User: The target is a DUF4252 domain-containing protein from Sphingobacterium, with this sequence: MKFKIKAWLLACITLFCCSLFAQQSADNDPNVAVLKNFVHRLNDQDVASDIILSQDLLTSKNMDADMQEYLLASIDEIRINIQSKDNSKLEYISFARAGRKETNDIDLEGIDPRQVYFVRYLKRFVFAAVVQDKKIASFTLVSKGDNRAHFVFY

The starting design is a 66-residue minibinder: SRERTLEIIAKKLYENLEKLYPGKPFPPFEEFAEESIKNMTKAGFDLEALKIIFAYLEEYIRRKAA

A model of the two together, with the target as the first chain:
């Protein structure tokens, strides 16, 4: 009875872990596809930053000129970082798969965590993003004080 | 130019800092900078860019306080 109970617990733990990996390793996630397309276009020197802003970001119709200028600047900087990397080595990680060390300081403020992803390169984070409506709703994680950060939307 | 791009980002960070602390003193710059750099490496900025951004931000804060 003791050995059969321990074997059953081990089998249950194994099945639970396999189920989690299957859910988290589904490379057909449409939100990951959106994020991969964003990264691909950031790496494409023939795609201008204002085209990335207009076509790939989810923005409000009332976005002011200061926010647009900030977004263009932020796109220019992230694409320098992306273009310096071998994009085949980028990892796309859901919020649920990211460790507590990576997520403790992020205040989602009601964002569905299933919409939140991290892009990593050789175990280092490159950026975090929120994907909504088949677009990048945010890639600008900003400090809100008290060792906390939140996503800025446009 | 890249310097103008980084200055635009620093200006936006200053504006956010004012919104976080309306009518209040800002936190010690070193603490805020360390926290923000950690978070902004998750926003696609490399360390060299962040050093320049925060140098502009510190100067911007100093000028506004004068």

Where does it sit?

Advisor: Its first helix lies along target Glu69, Tyr70, Ala73 and Glu77, while its second helix and the following loop reach the strands around target Phe125 and Leu141. All structures and binding outcomes here are predictions, with no measurements behind them. Each mutant is made from the best design so far, the template, and compared with it.

User: Leu6, in the binder's first helix, packs on target Glu77. Would Leu6 to Lys hurt binding?

Advisor: Yes, it's predicted to hurt. Lys6 forms a salt bridge with Glu77, but binder Arg2 loses its own, so the new charge probably just displaces an existing partner.

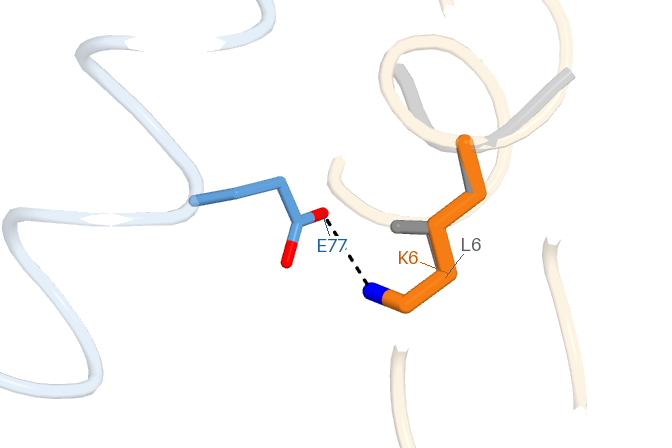
Leu6 to Lys beside Glu77, with the old side chain gray, the new one orange and target residues blue. The close-ups each come from a single predicted structure, whose polar contacts are dashed; some don't hold up in repeat predictions, and the text doesn't count them.

User: Take Glu7 to Arg, Asn39 to Tyr, Thr41 to Pro and Gly44 to Ile together. Glu7 has no steady contact, Asn39 packs on target Ala149, Thr41 grazes Phe125 and Val126, and Gly44's backbone hydrogen-bonds to Asn81 and Val126. Does this mutant bind better?

Advisor: No, about the same in the prediction, so the template stays. Tyr39 also reaches target Asp105 and Ser143, while Ile44 trades the hydrogen bonds for packing on Ile78. Gains and losses may cancel.

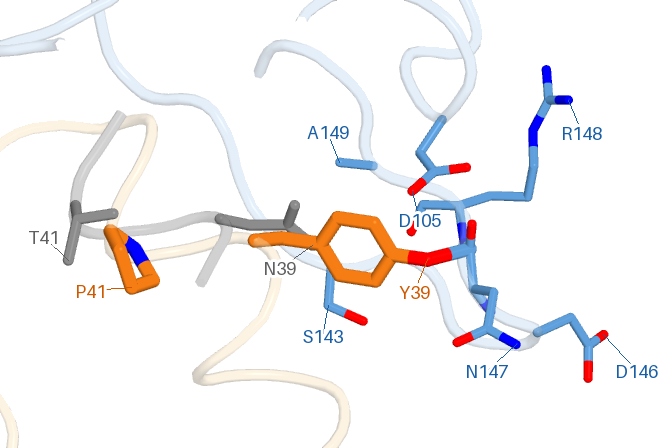
Asn39 to Tyr and Thr41 to Pro, with target Asp105, Ser143 and Ala149.

User: Phe32, in the second helix, only brushes target Ser143. Is Phe32 to Ala a stronger binder or a weaker one?

Advisor: A far weaker one, as modelled, with no reliable placement on the target. So faint a contact hardly explains that; the ring may support the binder's own fold.

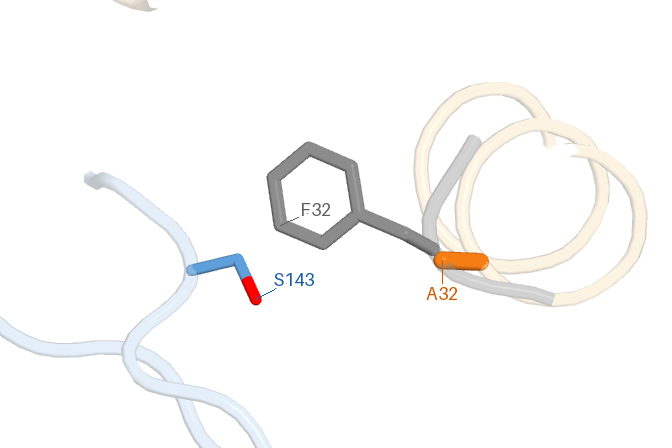
Phe32 to Ala near target Ser143.

User: Now combine Ile8 to Ala, Lys12 to Asn, Glu35 to Ala and Ala43 to Val. Ile8 packs on target Glu69 and Ala73, Lys12 on Tyr70 and Ala43 on Leu141, while Glu35 hydrogen-bonds to Asn147's backbone. Better or worse?

Advisor: Far worse by prediction, and no convincing complex emerges. Three contacting side chains shrink at once, which plausibly strips away too much, but no single mutation can be blamed.

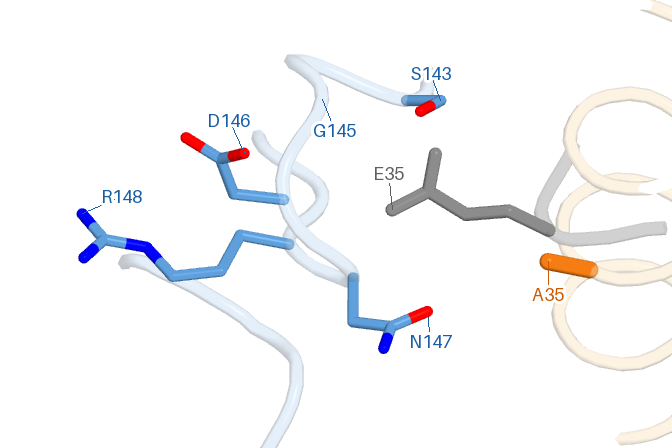
Glu35 to Ala near target Gly145, Asp146 and Asn147.

User: Ala49, in the third helix, grazes target Glu77. Tell me whether Ala49 to Val improves affinity.

Advisor: Yes, predicted affinity improves, and this becomes the template. Val49 still only grazes Glu77, but binder Asn39 now packs on target Asp105, and binder Met40 on Ser143. The larger side chain may act indirectly, by adjusting how the helices sit.

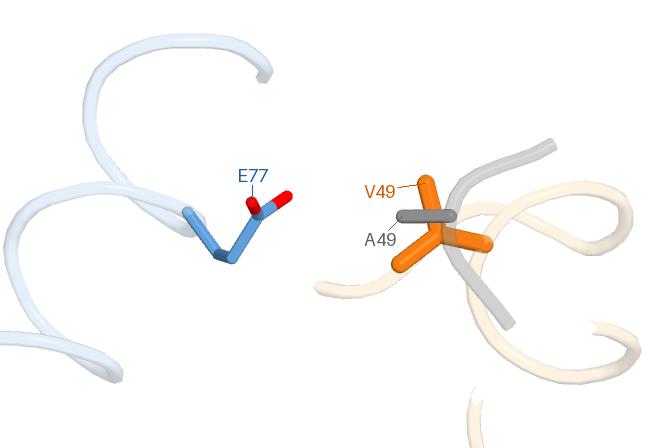
Ala49 to Val near target Glu77.

User: Arg4, in the first helix, makes a salt bridge with target Glu69. Does Arg4 to Ser weaken or strengthen binding?

Advisor: It greatly weakens predicted binding, leaving the binder's position uncertain. Serine is short and neutral, so the likely cost is the charge pairing with this acidic helix.

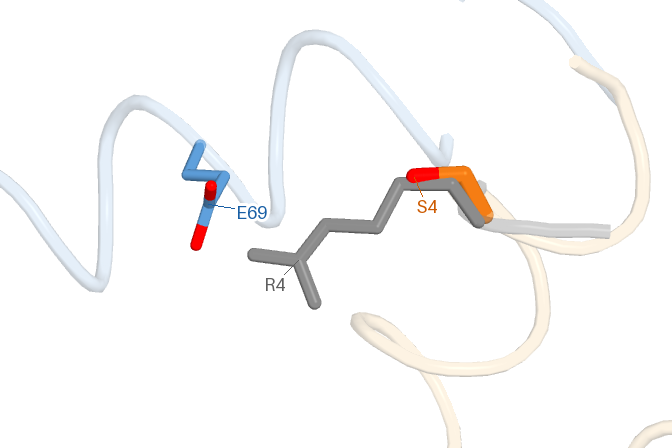
Arg4 to Ser near target Glu69.

User: Gly44, in the loop after the second helix, has those backbone hydrogen bonds to target Asn81 and Val126. Would Gly44 to Pro hurt?

Advisor: No, it should help a great deal, and it becomes the template. Pro44 gives up those bonds and packs on target Glu77. The binder shifts, bringing its Leu17 onto target Ser143 and Lys144, and its Tyr21 onto Gly145. Proline restricts the backbone, which may hold the loop in a better-fitting shape.

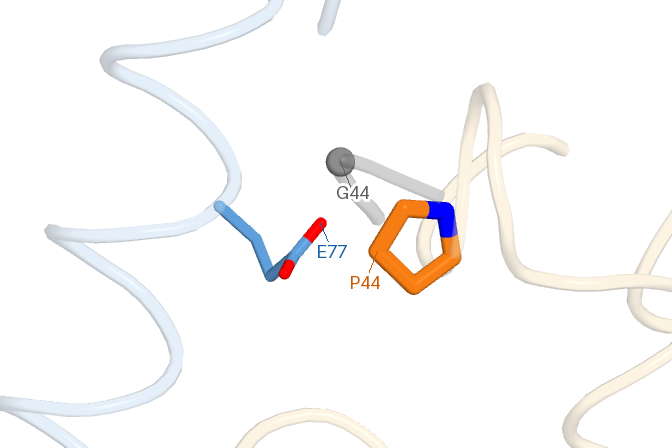
Gly44 to Pro beside target Glu77.

User: Asn16, in the first helix, now packs on target Val142 and hydrogen-bonds to His150 and Ser143's backbone. Does the binder do better with Asn16 to His?

Advisor: No, it's predicted to do much worse. His16 keeps the packing but loses both hydrogen bonds, and the binder moves, taking Leu17 off the target. The ring probably cannot match the small amide's bonding geometry.

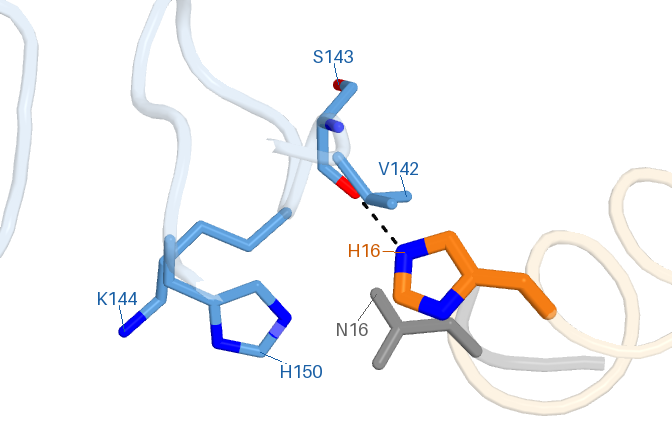
Asn16 to His among target Val142, Ser143, Lys144 and His150.

User: Phe54, in the third helix, rests on target Gly145. Which describes Phe54 to Val, stronger or weaker?

Advisor: Much weaker, as computed. Val54 scarcely reaches target Ser143, and binder Asn16 loses its hydrogen bonds. The large ring seems to brace this part of the interface.

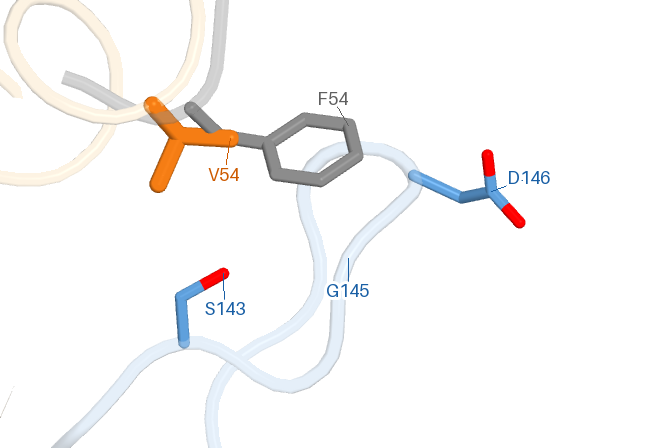
Phe54 to Val near target Ser143, Gly145 and Asp146.

User: Ala43, in the loop, has no steady target contact in this template. Would Ala43 to Asn bind better or worse?

Advisor: Worse, in the prediction. Asn43 only skims target Phe125, Val126 and Leu141 through Ser143, and the binder shifts, losing packing on Tyr70, Ile80 and Val142. In this setting the amide apparently finds no partner to repay the disturbance.

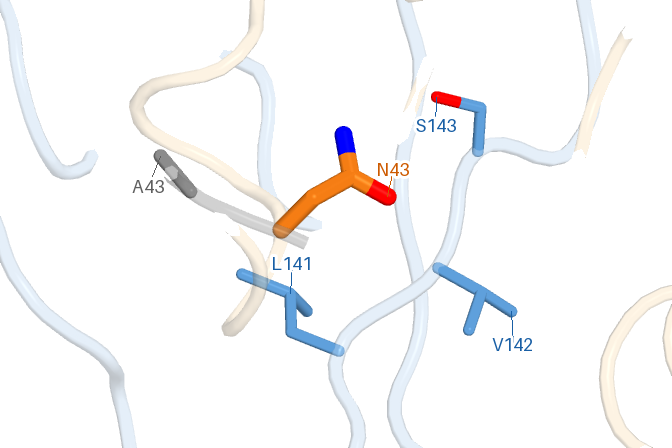
Ala43 to Asn near target Leu141, Val142 and Ser143.

User: Thr5, in the first helix, packs on target Ala73 and Glu77. Does Thr5 to Tyr improve affinity?

Advisor: No, predicted affinity drops sharply, with no dependable binding position. An aromatic ring is probably too bulky where the two helices meet.

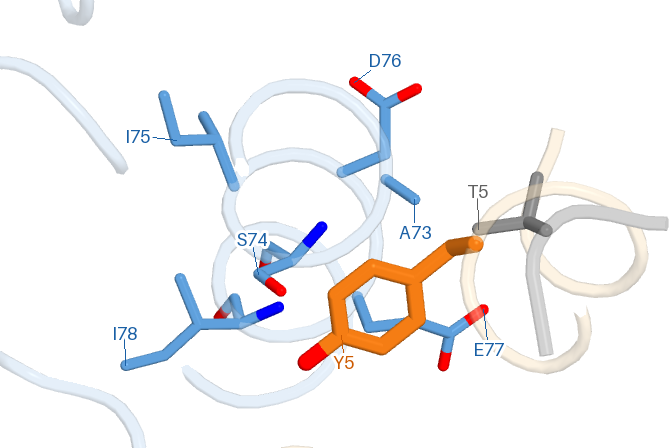
Thr5 to Tyr against target Ala73 through Ile78.

User: And Thr5 to Met, against the same two residues: does it weaken or strengthen binding?

Advisor: It greatly weakens modelled binding, again without a settled complex. Even a flexible long side chain seems not to fit.

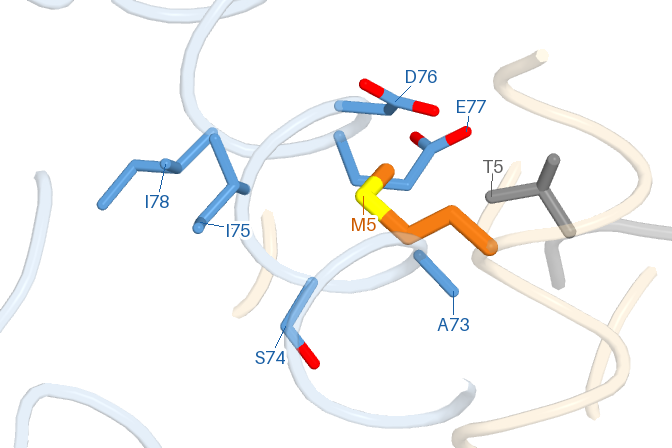
Thr5 to Met against target Ala73 through Ile78.

User: Pro22, in the loop after the first helix, makes no lasting target contact. Would Pro22 to Ala hurt?

Advisor: Yes, it's predicted to hurt badly. Ala22 makes none either, yet the binder shifts and its Asn16 loses contact with target Val142 and Ser143. The proline may shape the turn that positions the helix.

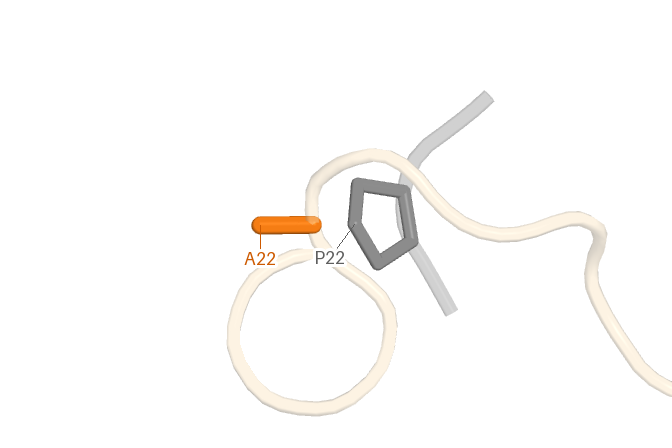
Pro22 to Ala, with no target residue close enough to draw.

User: Back to Thr5, on target Ala73 and Glu77. Is binding better with Thr5 to Asn?

Advisor: No, it's expected to be about the same, so Thr5 stays. Asn5 keeps both contacts and adds a hydrogen bond to Glu77. Alongside tyrosine and methionine, this suggests the position needs a compact side chain.

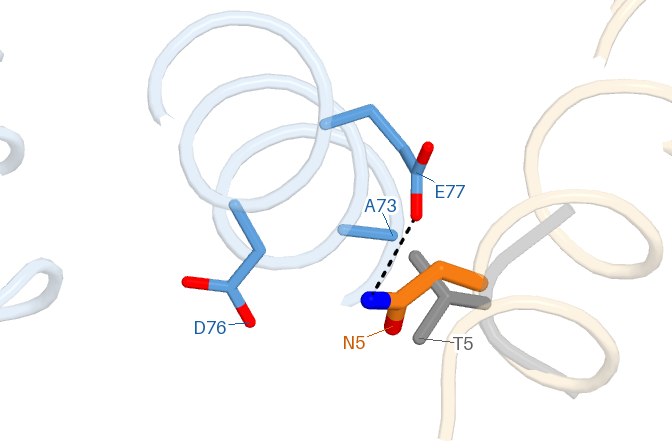
Thr5 to Asn beside target Ala73, Asp76 and Glu77.

User: Lys42, in the loop, has no steady contact in this template. Is Lys42 to His stronger or weaker?

Advisor: Weaker, by prediction. His42 lightly touches target Phe125 and Leu141, while the binder moves and loses packing on Tyr70, Ile80 and Val142. The ring may nudge the loop out of place.

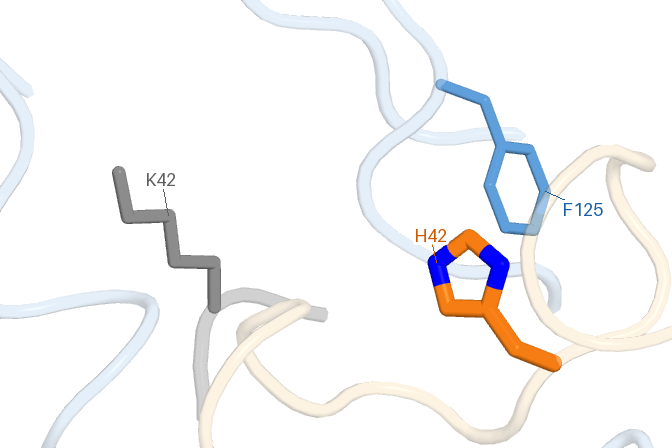
Lys42 to His near target Phe125.

User: Consider Arg2 to Gln, Tyr21 to Lys, Phe45 to Asn and Phe54 to His. Arg2 pairs with target Glu77 and packs on Ile80, Tyr21 hydrogen-bonds to Lys144's backbone, Phe45 packs on Ser74 and Thr140, and both Tyr21 and Phe54 touch Gly145. Better or worse?

Advisor: Far worse, as modelled, with no trustworthy placement. A salt bridge and three large rings go together, and their shares of the loss can't be separated.

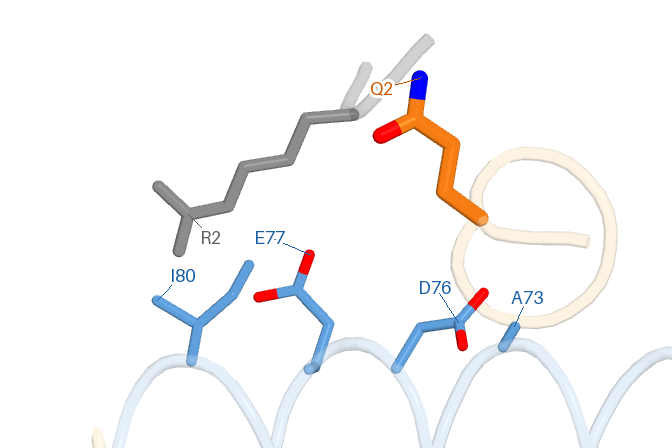
Arg2 to Gln near target Asp76, Glu77 and Ile80.

User: Consider Lys12 to Phe, Phe26 to Leu, Lys42 to Glu and Ala43 to Asn. Lys12 packs on target Tyr70, and the three loop residues have no steady contacts. Does affinity improve?

Advisor: Yes, predicted affinity improves, and all four enter the template. Phe12 packs on target Met67, Tyr70 and Thr140, a largely nonpolar patch suited to a ring. Asn43 hydrogen-bonds to Asn81 and the backbones of Phe125 and Val126. Glu42 grazes Asn81, Leu26 makes no steady contact, and binder Phe45 gains packing on Glu77 and Ile78. No one mutation gets the credit, but since Asn43 alone was unfavorable, its value seems to depend on the accompanying changes.

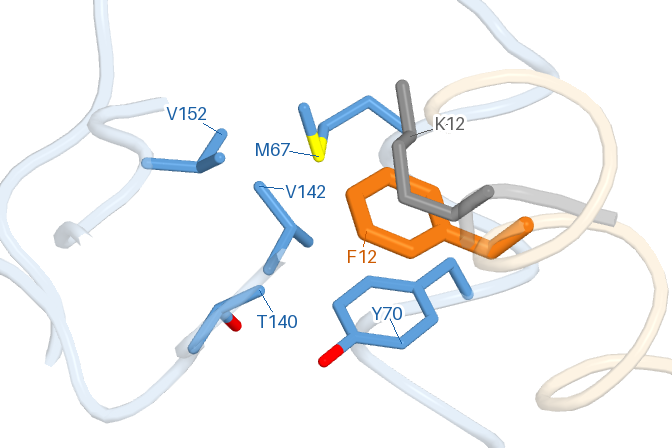
Lys12 to Phe among target Met67, Tyr70, Thr140, Val142 and Val152.

User: Leu6 still packs on target Glu77. Does Leu6 to Ala weaken or strengthen binding?

Advisor: It weakens predicted binding severely, and no clear complex forms. With lysine also unfavorable, this position appears to need nonpolar bulk.

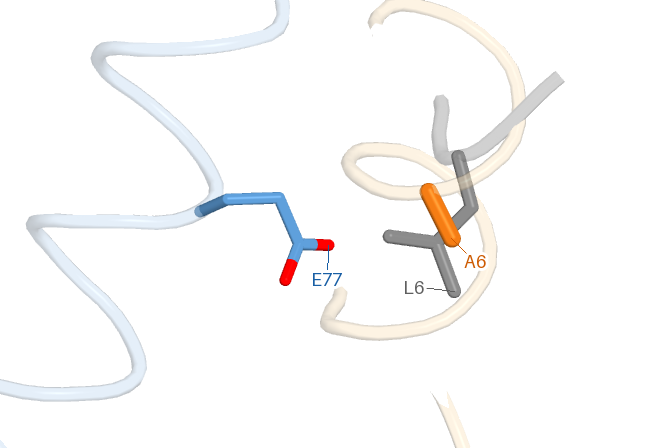
Leu6 to Ala beside target Glu77.

User: Take Ile9 to Thr, Pro44 to Glu, Phe45 to His and Leu47 to Lys. Ile9 packs on target Tyr70, Ala73 and Glu77, Pro44 on Glu77, Phe45 on Ser74, Glu77, Ile78, Phe127 and Phe139, and Leu47 on Ile106 and Phe125. Would these hurt?

Advisor: Yes, they're predicted to hurt greatly, leaving no credible placement. Four nonpolar contacts turn polar or charged, probably spoiling the packing, though none is tested alone.

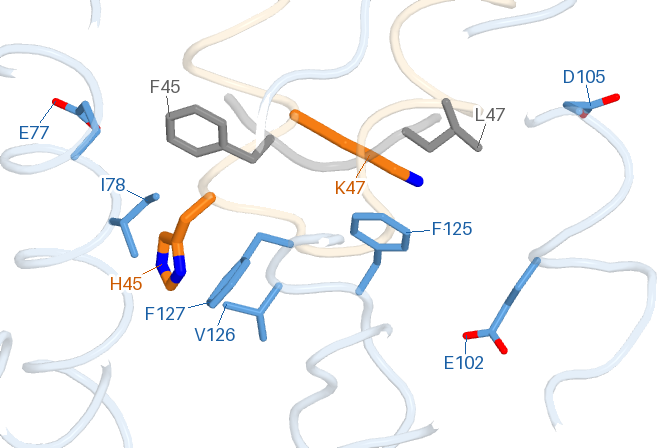
Phe45 to His and Leu47 to Lys, with target Glu77, Ile78, Phe125 and Phe127.

User: Which design comes out best overall?

Advisor: The one carrying Lys12 to Phe, Phe26 to Leu, Lys42 to Glu, Ala43 to Asn, Gly44 to Pro and Ala49 to Val. It is predicted to bind far better than the start, with a confidently modelled interface.

Its sequence is: SRERTLEIIAKFLYENLEKLYPGKPLPPFEEFAEESIKNMTENPFDLEVLKIIFAYLEEYIRRKAA

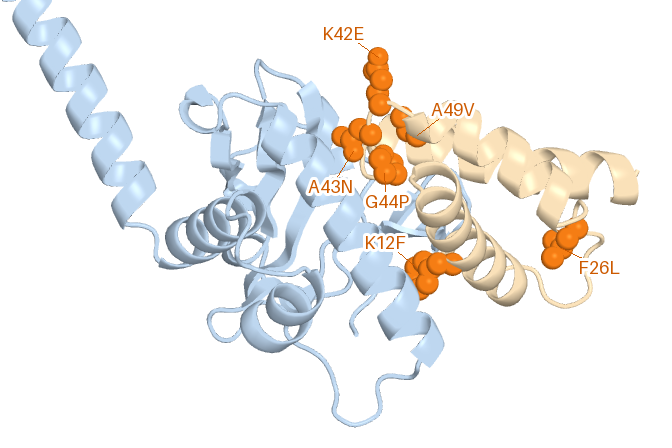
The final complex, with the target pale blue, the binder pale orange and the changed side chains as orange spheres.

User: So what does this target want from a binder?

Advisor: The predictions favor a close-fitting first helix along target Tyr70, Ala73 and Glu77, with a compact Thr or Asn at binder position 5 and nonpolar bulk at 6. In the best design, Ile8, Ile9 and Phe12 extend that face, and Arg2 pairs with target Glu77. Arg4 is worth keeping too, although its salt bridge is not among the final contacts.

In the loop, they favor Pro44, with Phe45 and nearby Leu47 covering target Ile78, Ile106, Phe125, Phe127 and Phe139. Asn43 can bond to the target's strand backbone, but is favored only in combination. Near target Val142 and Ser143, they favor a small amide at binder position 16 and a large ring at 54, while Val is preferred to Ala at 49.

They argue against long side chains at 5, a charge at 6 that competes with Arg2, making several packing residues polar at once, and replacing Pro22 or Phe32 just because they hardly touch the target.